Antibody design against a SpoIIAA-like protein from Cytophagales

Target (residues written without a prefix): MEAYKSTFQTIRVYEDLKLLAKEWTTDTEYMSEQKFKEEVEKIAEVAEKYKVEKFHDNTTNFLFPISPELQTWVNESIFTRFIGAGLRKYALIVSKEMIAQLSIEQTMEEDNASSFQVKYFDSPEKASEWLQS

Starting antibody Fv (heavy chain H:, light chain L:, each numbered sequentially): VH: EVQLQESGPSLVKPSQTLSLTCSVTGDSIILYVWSWIRKFPGNKLEYMGYIAFHLQTQYHPSLKSRISITRDTSKNQYYLQLNSVTTEDTATYYCARGSLEYWGQGTSVTVSS VL: DIVLTQSPATLSVTPGDSVSLSCRASQSIENKLHWYQQKSHESPRLLIKYASQSLSGIPSRFSGSGSGTDFTLSINSVETEDFGMYFCQQSREYLYTFGGGTKLEIK

In silico complex, binder last:
Amino acid sequence: MEAYKSTFQTIRVYEDLKLLAKEWTTDTEYMSEQKFKEEVEKIAEVAEKYKVEKFHDNTTNFLFPISPELQTWVNESIFTRFIGAGLRKYALIVSKEMIAQLSIEQTMEEDNASSFQVKYFDSPEKASEWLQS
Amino acid sequence: EVQLQESGPSLVKPSQTLSLTCSVTGDSIILYVWSWIRKFPGNKLEYMGYIAFHLQTQYHPSLKSRISITRDTSKNQYYLQLNSVTTEDTATYYCARGSLEYWGQGTSVTVSS
Amino acid sequence: DIVLTQSPATLSVTPGDSVSLSCRASQSIENKLHWYQQKSHESPRLLIKYASQSLSGIPSRFSGSGSGTDFTLSINSVETEDFGMYFCQQSREYLYTFGGGTKLEIK
Repeated sequence: MEAYKSTFQTIRVYEDLKLLAKEWTTDTEYMSEQKFKEEVEKIAEVAEKYKVEKFHDNTTNFLFPISPELQTWVNESIFTRFIGAGLRKYALIVSKEMIAQLSIEQTMEEDNASSFQVKYFDSPEKASEWLQS
Repeated sequence: EVQLQESGPSLVKPSQTLSLTCSVTGDSIILYVWSWIRKFPGNKLEYMGYIAFHLQTQYHPSLKSRISITRDTSKNQYYLQLNSVTTEDTATYYCARGSLEYWGQGTSVTVSS
Repeated sequence: DIVLTQSPATLSVTPGDSVSLSCRASQSIENKLHWYQQKSHESPRLLIKYASQSLSGIPSRFSGSGSGTDFTLSINSVETEDFGMYFCQQSREYLYTFGGGTKLEIK
């Protein structure tokens, strides 16, 4: 079901699967830093409310230039809330161009980011398959 | 306890590609932003660019045409590639995490014929 | 882009002196100004973040102040281990810039 929608993103929850699926929009290009913080706090609220364990995060349209400082804040203030909600697997869908920035070994292996696994895909369908495994 | 260590050649010829590796221990490189910074002779620091969690890269405008930052999480390493170097690229190169709270020790690179 | 101008370029002092180092931004950066120390043959070390926030493991003789465009790093009673380079850095924009540095040297 659609749990949240804004100009910048849509969040759907599949409670049977403990899955949060989200997709960013190209309007993120013009998003302020403050608006970005509000949007990711909303993601954390939804994850906590539904105790989600799996993320399907489509970032192919995410155009906001995230600063090093803001990424640190996300890691320390937001990802900790995801972990507390029960996050185990985080699938990121990125563009084919961005996949080329990873080694072949990276695209074939899952990695442990502290308390959860992260894997990158250029296919939403492959991301869903990995989340089911 | 996060530690970063640069490695690569200390001497590169003009027009070649400079390739550096940052090896990270004590945490996974998936999280945070991972940066490259260089210090020129004369103590001028330049922020070269970074790679973010969702693989977005941001590069210094003067370097955009010839820089690449990539990573390999299976090795817990990330990389700098700088194409078509000149003597003006002679510098000490540092890798750093996030808001620059952790730095590598730096590696000195000379571009010379 | 945001230019940071540090002054003085060189500051010669005797251990025990108290000193102030200046960093001026070309436009307002709010409190998004950070100070680093770099000693010879070492990497930069973060001393102060967000203009005035102290850090664990940094001696209390280091303090920062300022906002907007004018920032100051203060060192009360300089010790021999404090000599070296000091840089300011802004994080107001996602591509960081650094000041030109102030060399703190023994008189």

Every structure and binding effect described here was predicted by computation, and none was measured.

1. Changing H:Tyr50 to Lys in CDR-H2 was predicted to be severely damaging. The tyrosine had hydrogen-bonded to the backbone of Ile66 and rested against Pro68. The candidate could not be placed reliably on the target, perhaps because a flexible, charged chain replaces a flat ring poorly beside proline.

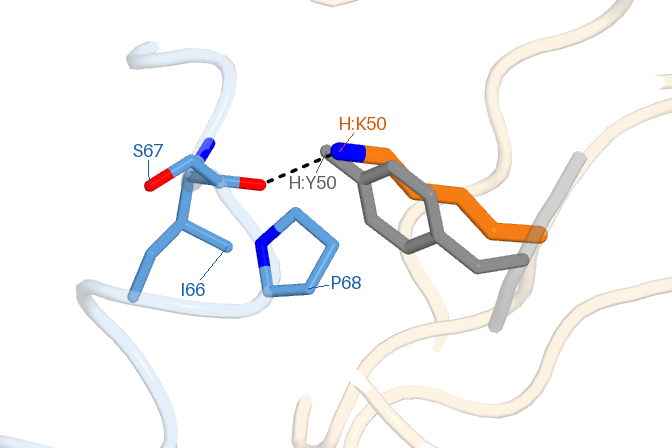
H:Tyr50 to Lys near Ile66, Ser67 and Pro68, with the old side chain gray, the new one orange and target residues blue. Each close-up shows one of several predicted models, with close polar atoms joined by dashes; the text counts only contacts that most of the models share.

2. Together, H:Ile30 to Phe in CDR-H1 and H:Gly98 to His in CDR-H3 were predicted to be highly damaging. The isoleucine had lain against Asp111, Ala113 and Val118, while the glycine only grazed Pro68 and Thr72. No dependable binding mode emerged, and either added ring might have crowded the interface.

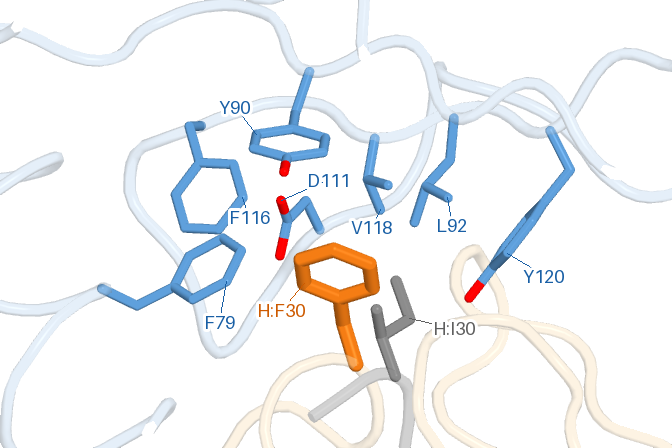
H:Ile30 to Phe near Phe79, Asp111, Phe116 and Val118.

3. H:Tyr32 to Arg in CDR-H1, with H:Phe53 to His in CDR-H2, was predicted to be very damaging. The tyrosine had contacted Thr72 and Asn75, and the phenylalanine had nestled among Phe79, Tyr90, Leu92 and Val118. The complex became uncertain. A polar histidine probably suited that hydrophobic cluster poorly, though the arginine may also have contributed.

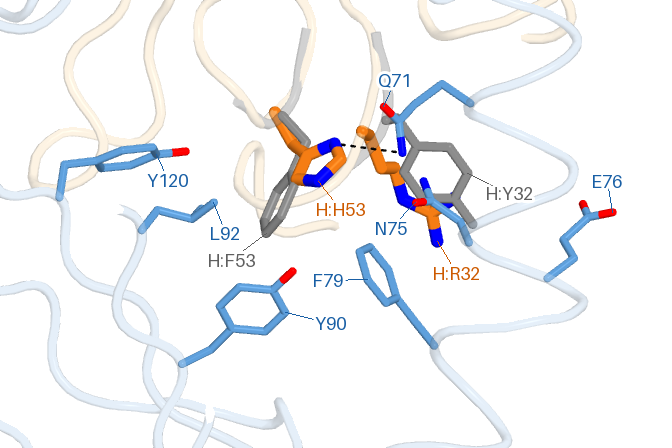
H:Phe53 to His and H:Tyr32 to Arg near Asn75, Phe79, Tyr90 and Leu92.

4. For H:His54 to Tyr in CDR-H2, the prediction was strongly advantageous. Histidine had contacted Phe62 and Ile66. Tyrosine kept Phe62, reached Thr59 and Leu92, and hydrogen-bonded to Trp24 and Asp57, while the H:Phe53 backbone gained a hydrogen bond to Gln71. The larger ring plausibly filled the site better, with its hydroxyl finding polar partners. This candidate became the incumbent.

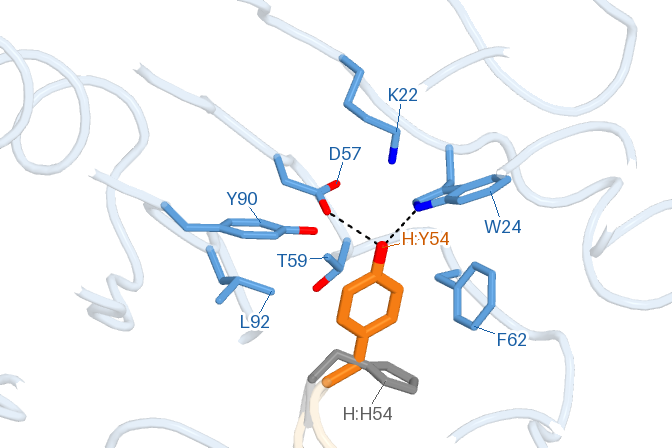
H:His54 to Tyr near Trp24, Asp57, Thr59, Phe62 and Leu92.

5. Pairing H:Leu55 to Lys in CDR-H2 with H:Ser99 to His in CDR-H3 was predicted to be severely damaging. Leucine had sat among Val94, Met98, Leu102 and Tyr120, whereas serine only skimmed Pro68, Glu69 and Thr72. The modelled placement was unreliable. Charge in leucine's greasy patch was a likely cause, but neither change was tested alone.

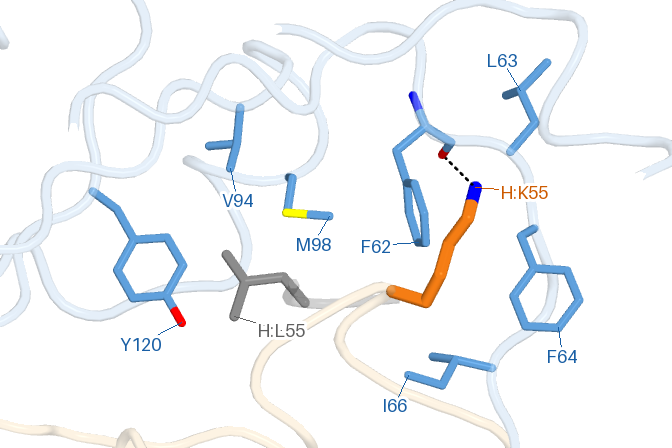
H:Leu55 to Lys near Phe62, Val94, Met98 and Tyr120.

6. H:Tyr32 to Gly, combined with H:Arg97 to Lys in CDR-H3, was predicted to be damaging. The tyrosine's contacts with Thr72, Asn75 and Glu76 shrank to a brush with Asn75, and lysine lost arginine's faint contact with Glu76. The H:Phe53 backbone bond to Gln71 disappeared, although H:Leu31 gained one to Asn75. Uncovering the target helix may explain the cost.

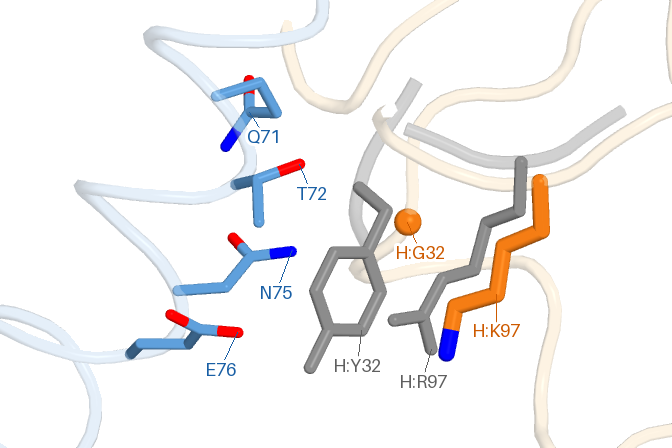
H:Tyr32 to Gly and H:Arg97 to Lys near Gln71, Thr72, Asn75 and Glu76.

7. In CDR-L3, L:Tyr94 to Ile was predicted to be tolerated, with no real difference from the incumbent. Isoleucine kept the contacts with Pro65 and Ser67, suggesting that an aromatic ring was unnecessary. Glu69 lost hydrogen bonds from L:Tyr50 and L:Ser91 but gained one from L:Tyr96. The change was not retained.

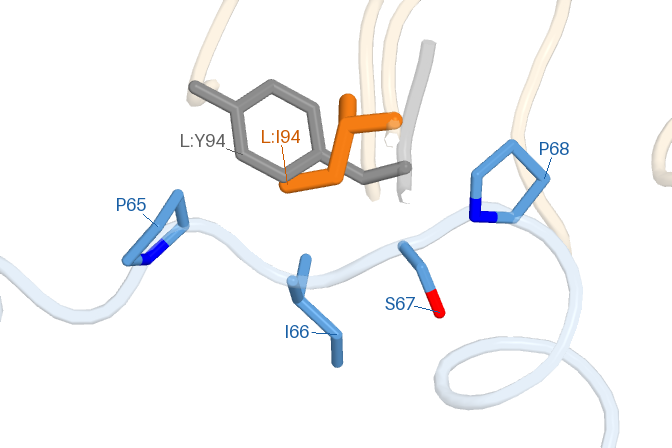
L:Tyr94 to Ile near Pro65, Ile66, Ser67 and Pro68.

8. On its own, H:Tyr32 to Lys was predicted to be damaging. Where tyrosine had covered Thr72, Asn75 and Glu76, lysine only grazed Gln71 and Asn75, forming no salt bridge with Glu76. The H:Phe53 backbone again lost its bond to Gln71. New contacts elsewhere, including H:Leu31 with Phe116, apparently did not make up for the ring.

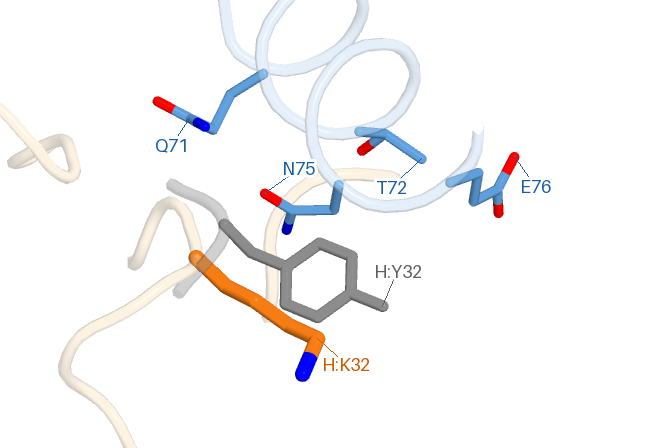
H:Tyr32 to Lys near Gln71, Thr72, Asn75 and Glu76.

9. H:Phe53 to Tyr was predicted to be highly damaging. The ring still met Phe79, Tyr90 and Leu92 but lost Val118, and the backbone bond to Gln71 gave way to simple contact. H:Tyr32 also left Thr72, and H:Tyr54 no longer lay against Asp57. The hydrophobic pocket seemed unable to accommodate a hydroxyl without disturbing the neighbours.

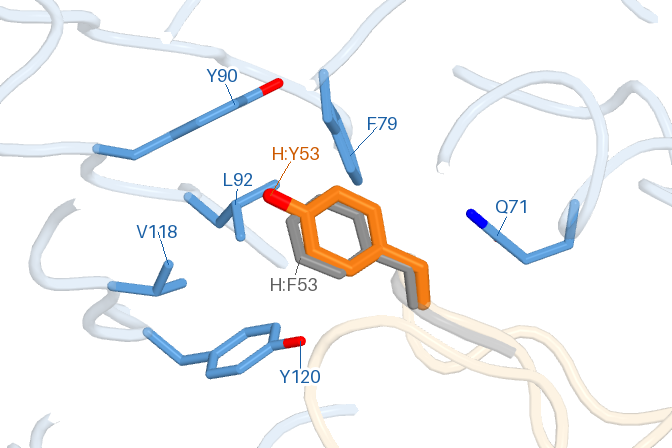
H:Phe53 to Tyr near Phe79, Tyr90, Leu92 and Val118.

10. The prediction for H:Ser99 to Gly was damaging. Serine had lightly touched Pro68, Glu69 and Thr72; glycine kept only a trace of Thr72, and the H:Phe53 bond to Gln71 was lost. These small differences did not clearly explain the result, though glycine may have loosened CDR-H3.

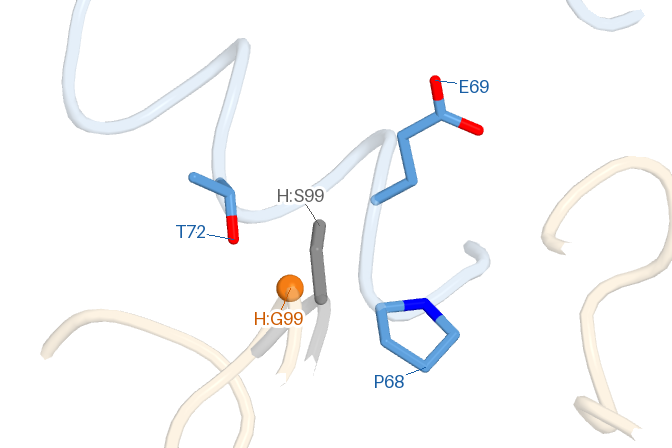
H:Ser99 to Gly near Pro68, Glu69 and Thr72.

11. Changing L:Tyr50 to Gly in CDR-L2 was predicted to be tolerated, leaving the design about level. Tyrosine had leaned on Glu69 and hydrogen-bonded to it, while glycine made no lasting contact. Other light-chain partners of Glu69 probably sufficed. The incumbent kept its tyrosine.

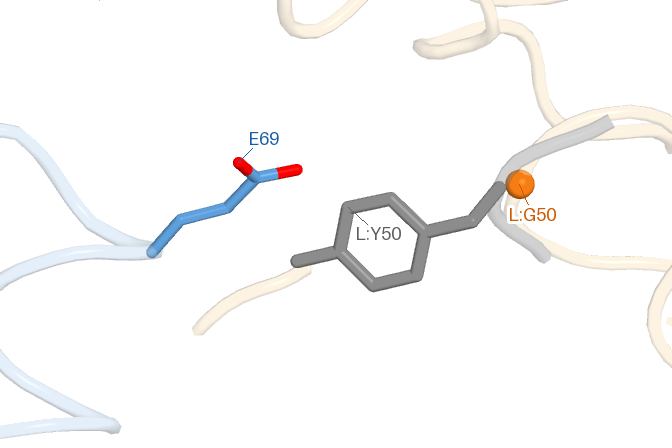
L:Tyr50 to Gly near Glu69.

12. H:Val33 to Ser in CDR-H1 was predicted to be advantageous. Valine had contacted Pro68 and Gln71, and serine kept only Pro68. H:Leu31 gained a backbone hydrogen bond to Asn75 and contact with Phe116, while H:Phe53 traded its Gln71 bond for packing. The smaller side chain may have let the loop settle against the helix. This became the incumbent, carrying H:Tyr54 forward.

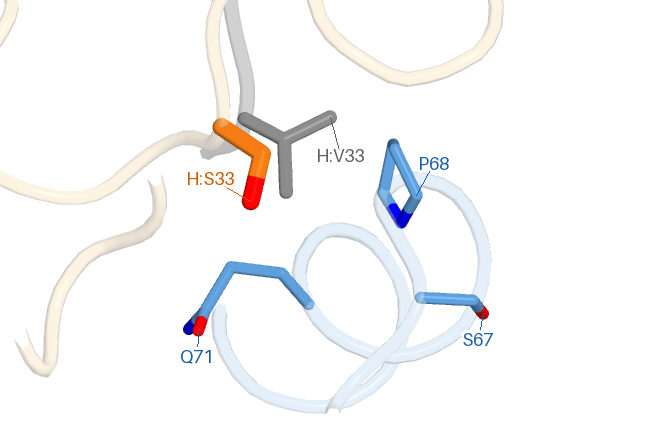
H:Val33 to Ser near Ser67, Pro68 and Gln71.

13. Made together, H:Tyr32 to His and H:Tyr54 to Asn were predicted to be tolerated, without net gain. Histidine turned a simple contact with Asn75 into a hydrogen bond. Asparagine gave up the bonds to Trp24 and Asp57 and only skimmed nearby hydrophobic residues, including Phe62, Ile66 and Leu92. One change may have offset the other, but the contacts did not settle this. Neither was kept.

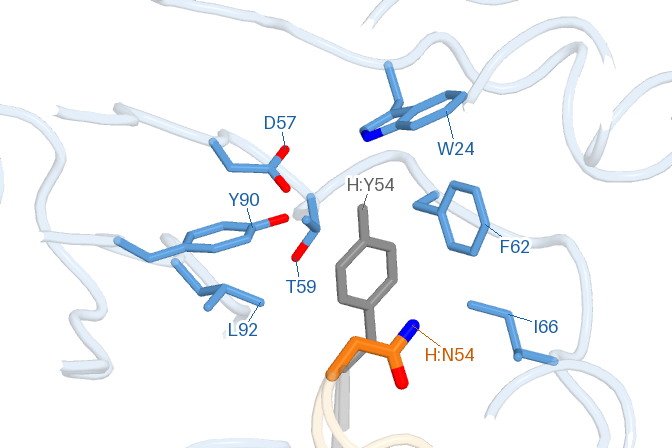
H:Tyr54 to Asn near Trp24, Asp57, Phe62, Ile66 and Leu92.

14. In CDR-H2, H:Gln56 to Gly was predicted to be damaging. Glutamine had contacted Phe62 and hydrogen-bonded to the backbone of Phe64 and Ile66, whereas glycine merely brushed Met98. H:Tyr54 also lost its bonds to Trp24 and Asp57. The amide probably anchored CDR-H2 to this target loop.

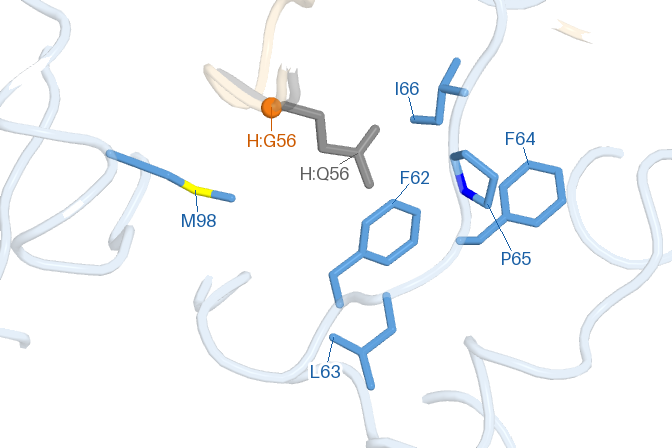
H:Gln56 to Gly near Phe62, Phe64, Ile66 and Met98.

15. H:Leu55 to Ser alongside H:Gly98 to Asn was predicted to be severely damaging. Leucine had covered Val94, Met98, Leu102 and Tyr120, and glycine had lain just within reach of Pro68 and Thr72. No trustworthy complex resulted. Lost hydrophobic cover was a plausible cause, but so was crowding, since both candidates that replaced H:Gly98 fared badly.

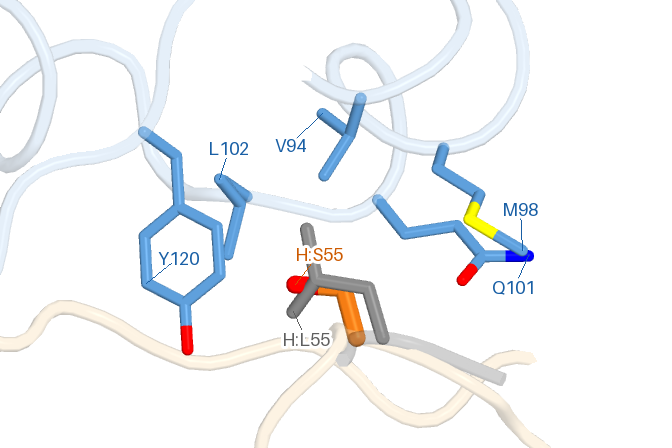
H:Leu55 to Ser near Val94, Met98, Leu102 and Tyr120.

16. H:Leu31 to Asn in CDR-H1 was predicted to be very damaging. Leucine had rested on Phe79 and Phe116, with its backbone bonded to Asn75. The candidate's position on the target was left uncertain. Because asparagine is similar in size, the loss pointed to a need for hydrophobic character.

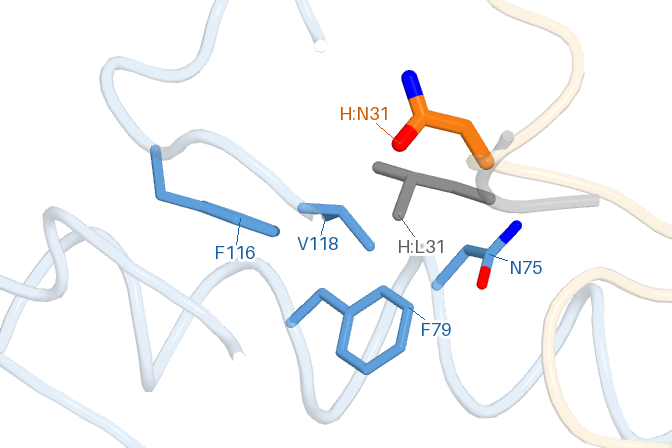
H:Leu31 to Asn, laid onto the earlier design's pose, near Asn75, Phe79, Phe116 and Val118.

17. Combining H:Ile30 to Leu with H:Ala52 to Asn in CDR-H2 was predicted to be advantageous. Leucine kept isoleucine's contact with Val118 and exchanged Met108 for Asp111. Asparagine hydrogen-bonded to the Ile66 backbone, where alanine had made no steady contact. H:Phe53 regained its Gln71 bond, while H:Tyr54 lost Trp24. The added backbone bonding may have helped, though neither change could be credited alone. Both entered the incumbent.

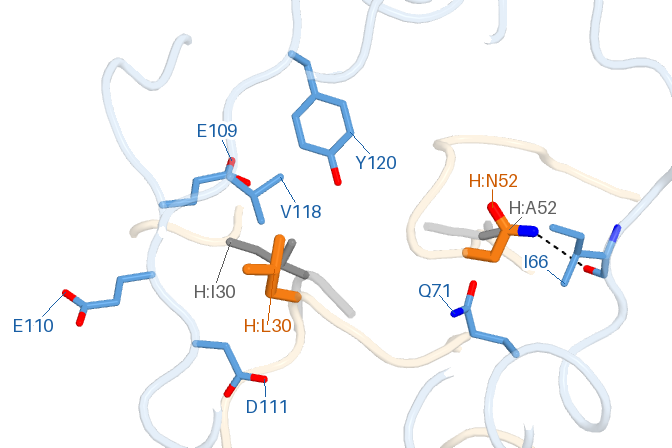
H:Ile30 to Leu and H:Ala52 to Asn near Ile66, Gln71, Asp111 and Val118.

Candidate 17 was the best overall, with a confidently modelled interface and a large predicted advantage over the start. It carried H:Leu30, H:Ser33, H:Asn52 and H:Tyr54.

Final sequence: VH: EVQLQESGPSLVKPSQTLSLTCSVTGDSILLYSWSWIRKFPGNKLEYMGYINFYLQTQYHPSLKSRISITRDTSKNQYYLQLNSVTTEDTATYYCARGSLEYWGQGTSVTVSS VL: DIVLTQSPATLSVTPGDSVSLSCRASQSIENKLHWYQQKSHESPRLLIKYASQSLSGIPSRFSGSGSGTDFTLSINSVETEDFGMYFCQQSREYLYTFGGGTKLEIK

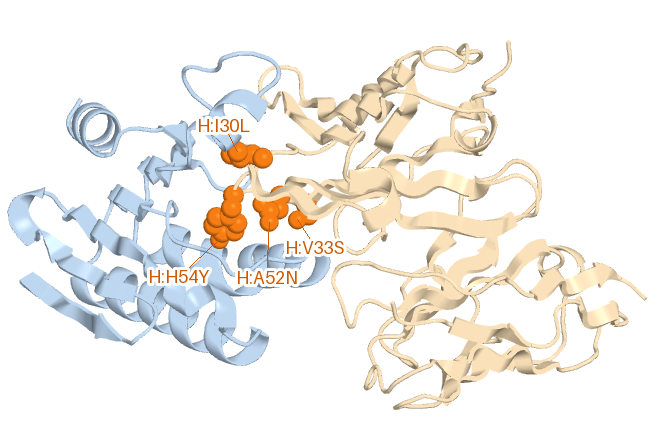
The final complex, with the target pale blue, the binder pale orange and side chains that differ from the start as orange spheres.

The predictions favored an interface carried by CDR-H1 and CDR-H2. Its hydrophobic core was H:Leu31 on Phe79, H:Phe53 among Phe79, Tyr90, Leu92 and Val118, and, on less direct evidence, H:Leu55 against Met98, Leu102 and Tyr120. Around it, they favored H:Tyr50, H:Gln56 and possibly H:Asn52 as hydrogen-bond partners for the backbone at Phe64 and Ile66, an aliphatic residue at H:30, a ring at H:32 and a small serine at H:33. Tyrosine beat histidine at H:54, though it ended against Ile66, Gln71 and Leu92, so its bonds to Trp24 and Asp57 appeared dispensable.

The light chain supplied salt bridges from L:Lys32 to Glu33 and Glu69, and allowed substitution at L:50 and L:94. The predictions argued against polar or charged groups in the hydrophobic core, even one hydroxyl at H:53, against lysine at H:32 or H:50, and against glycine at H:56 or H:99. Enlarging H:Gly98 remained suspect, although it was never tested alone.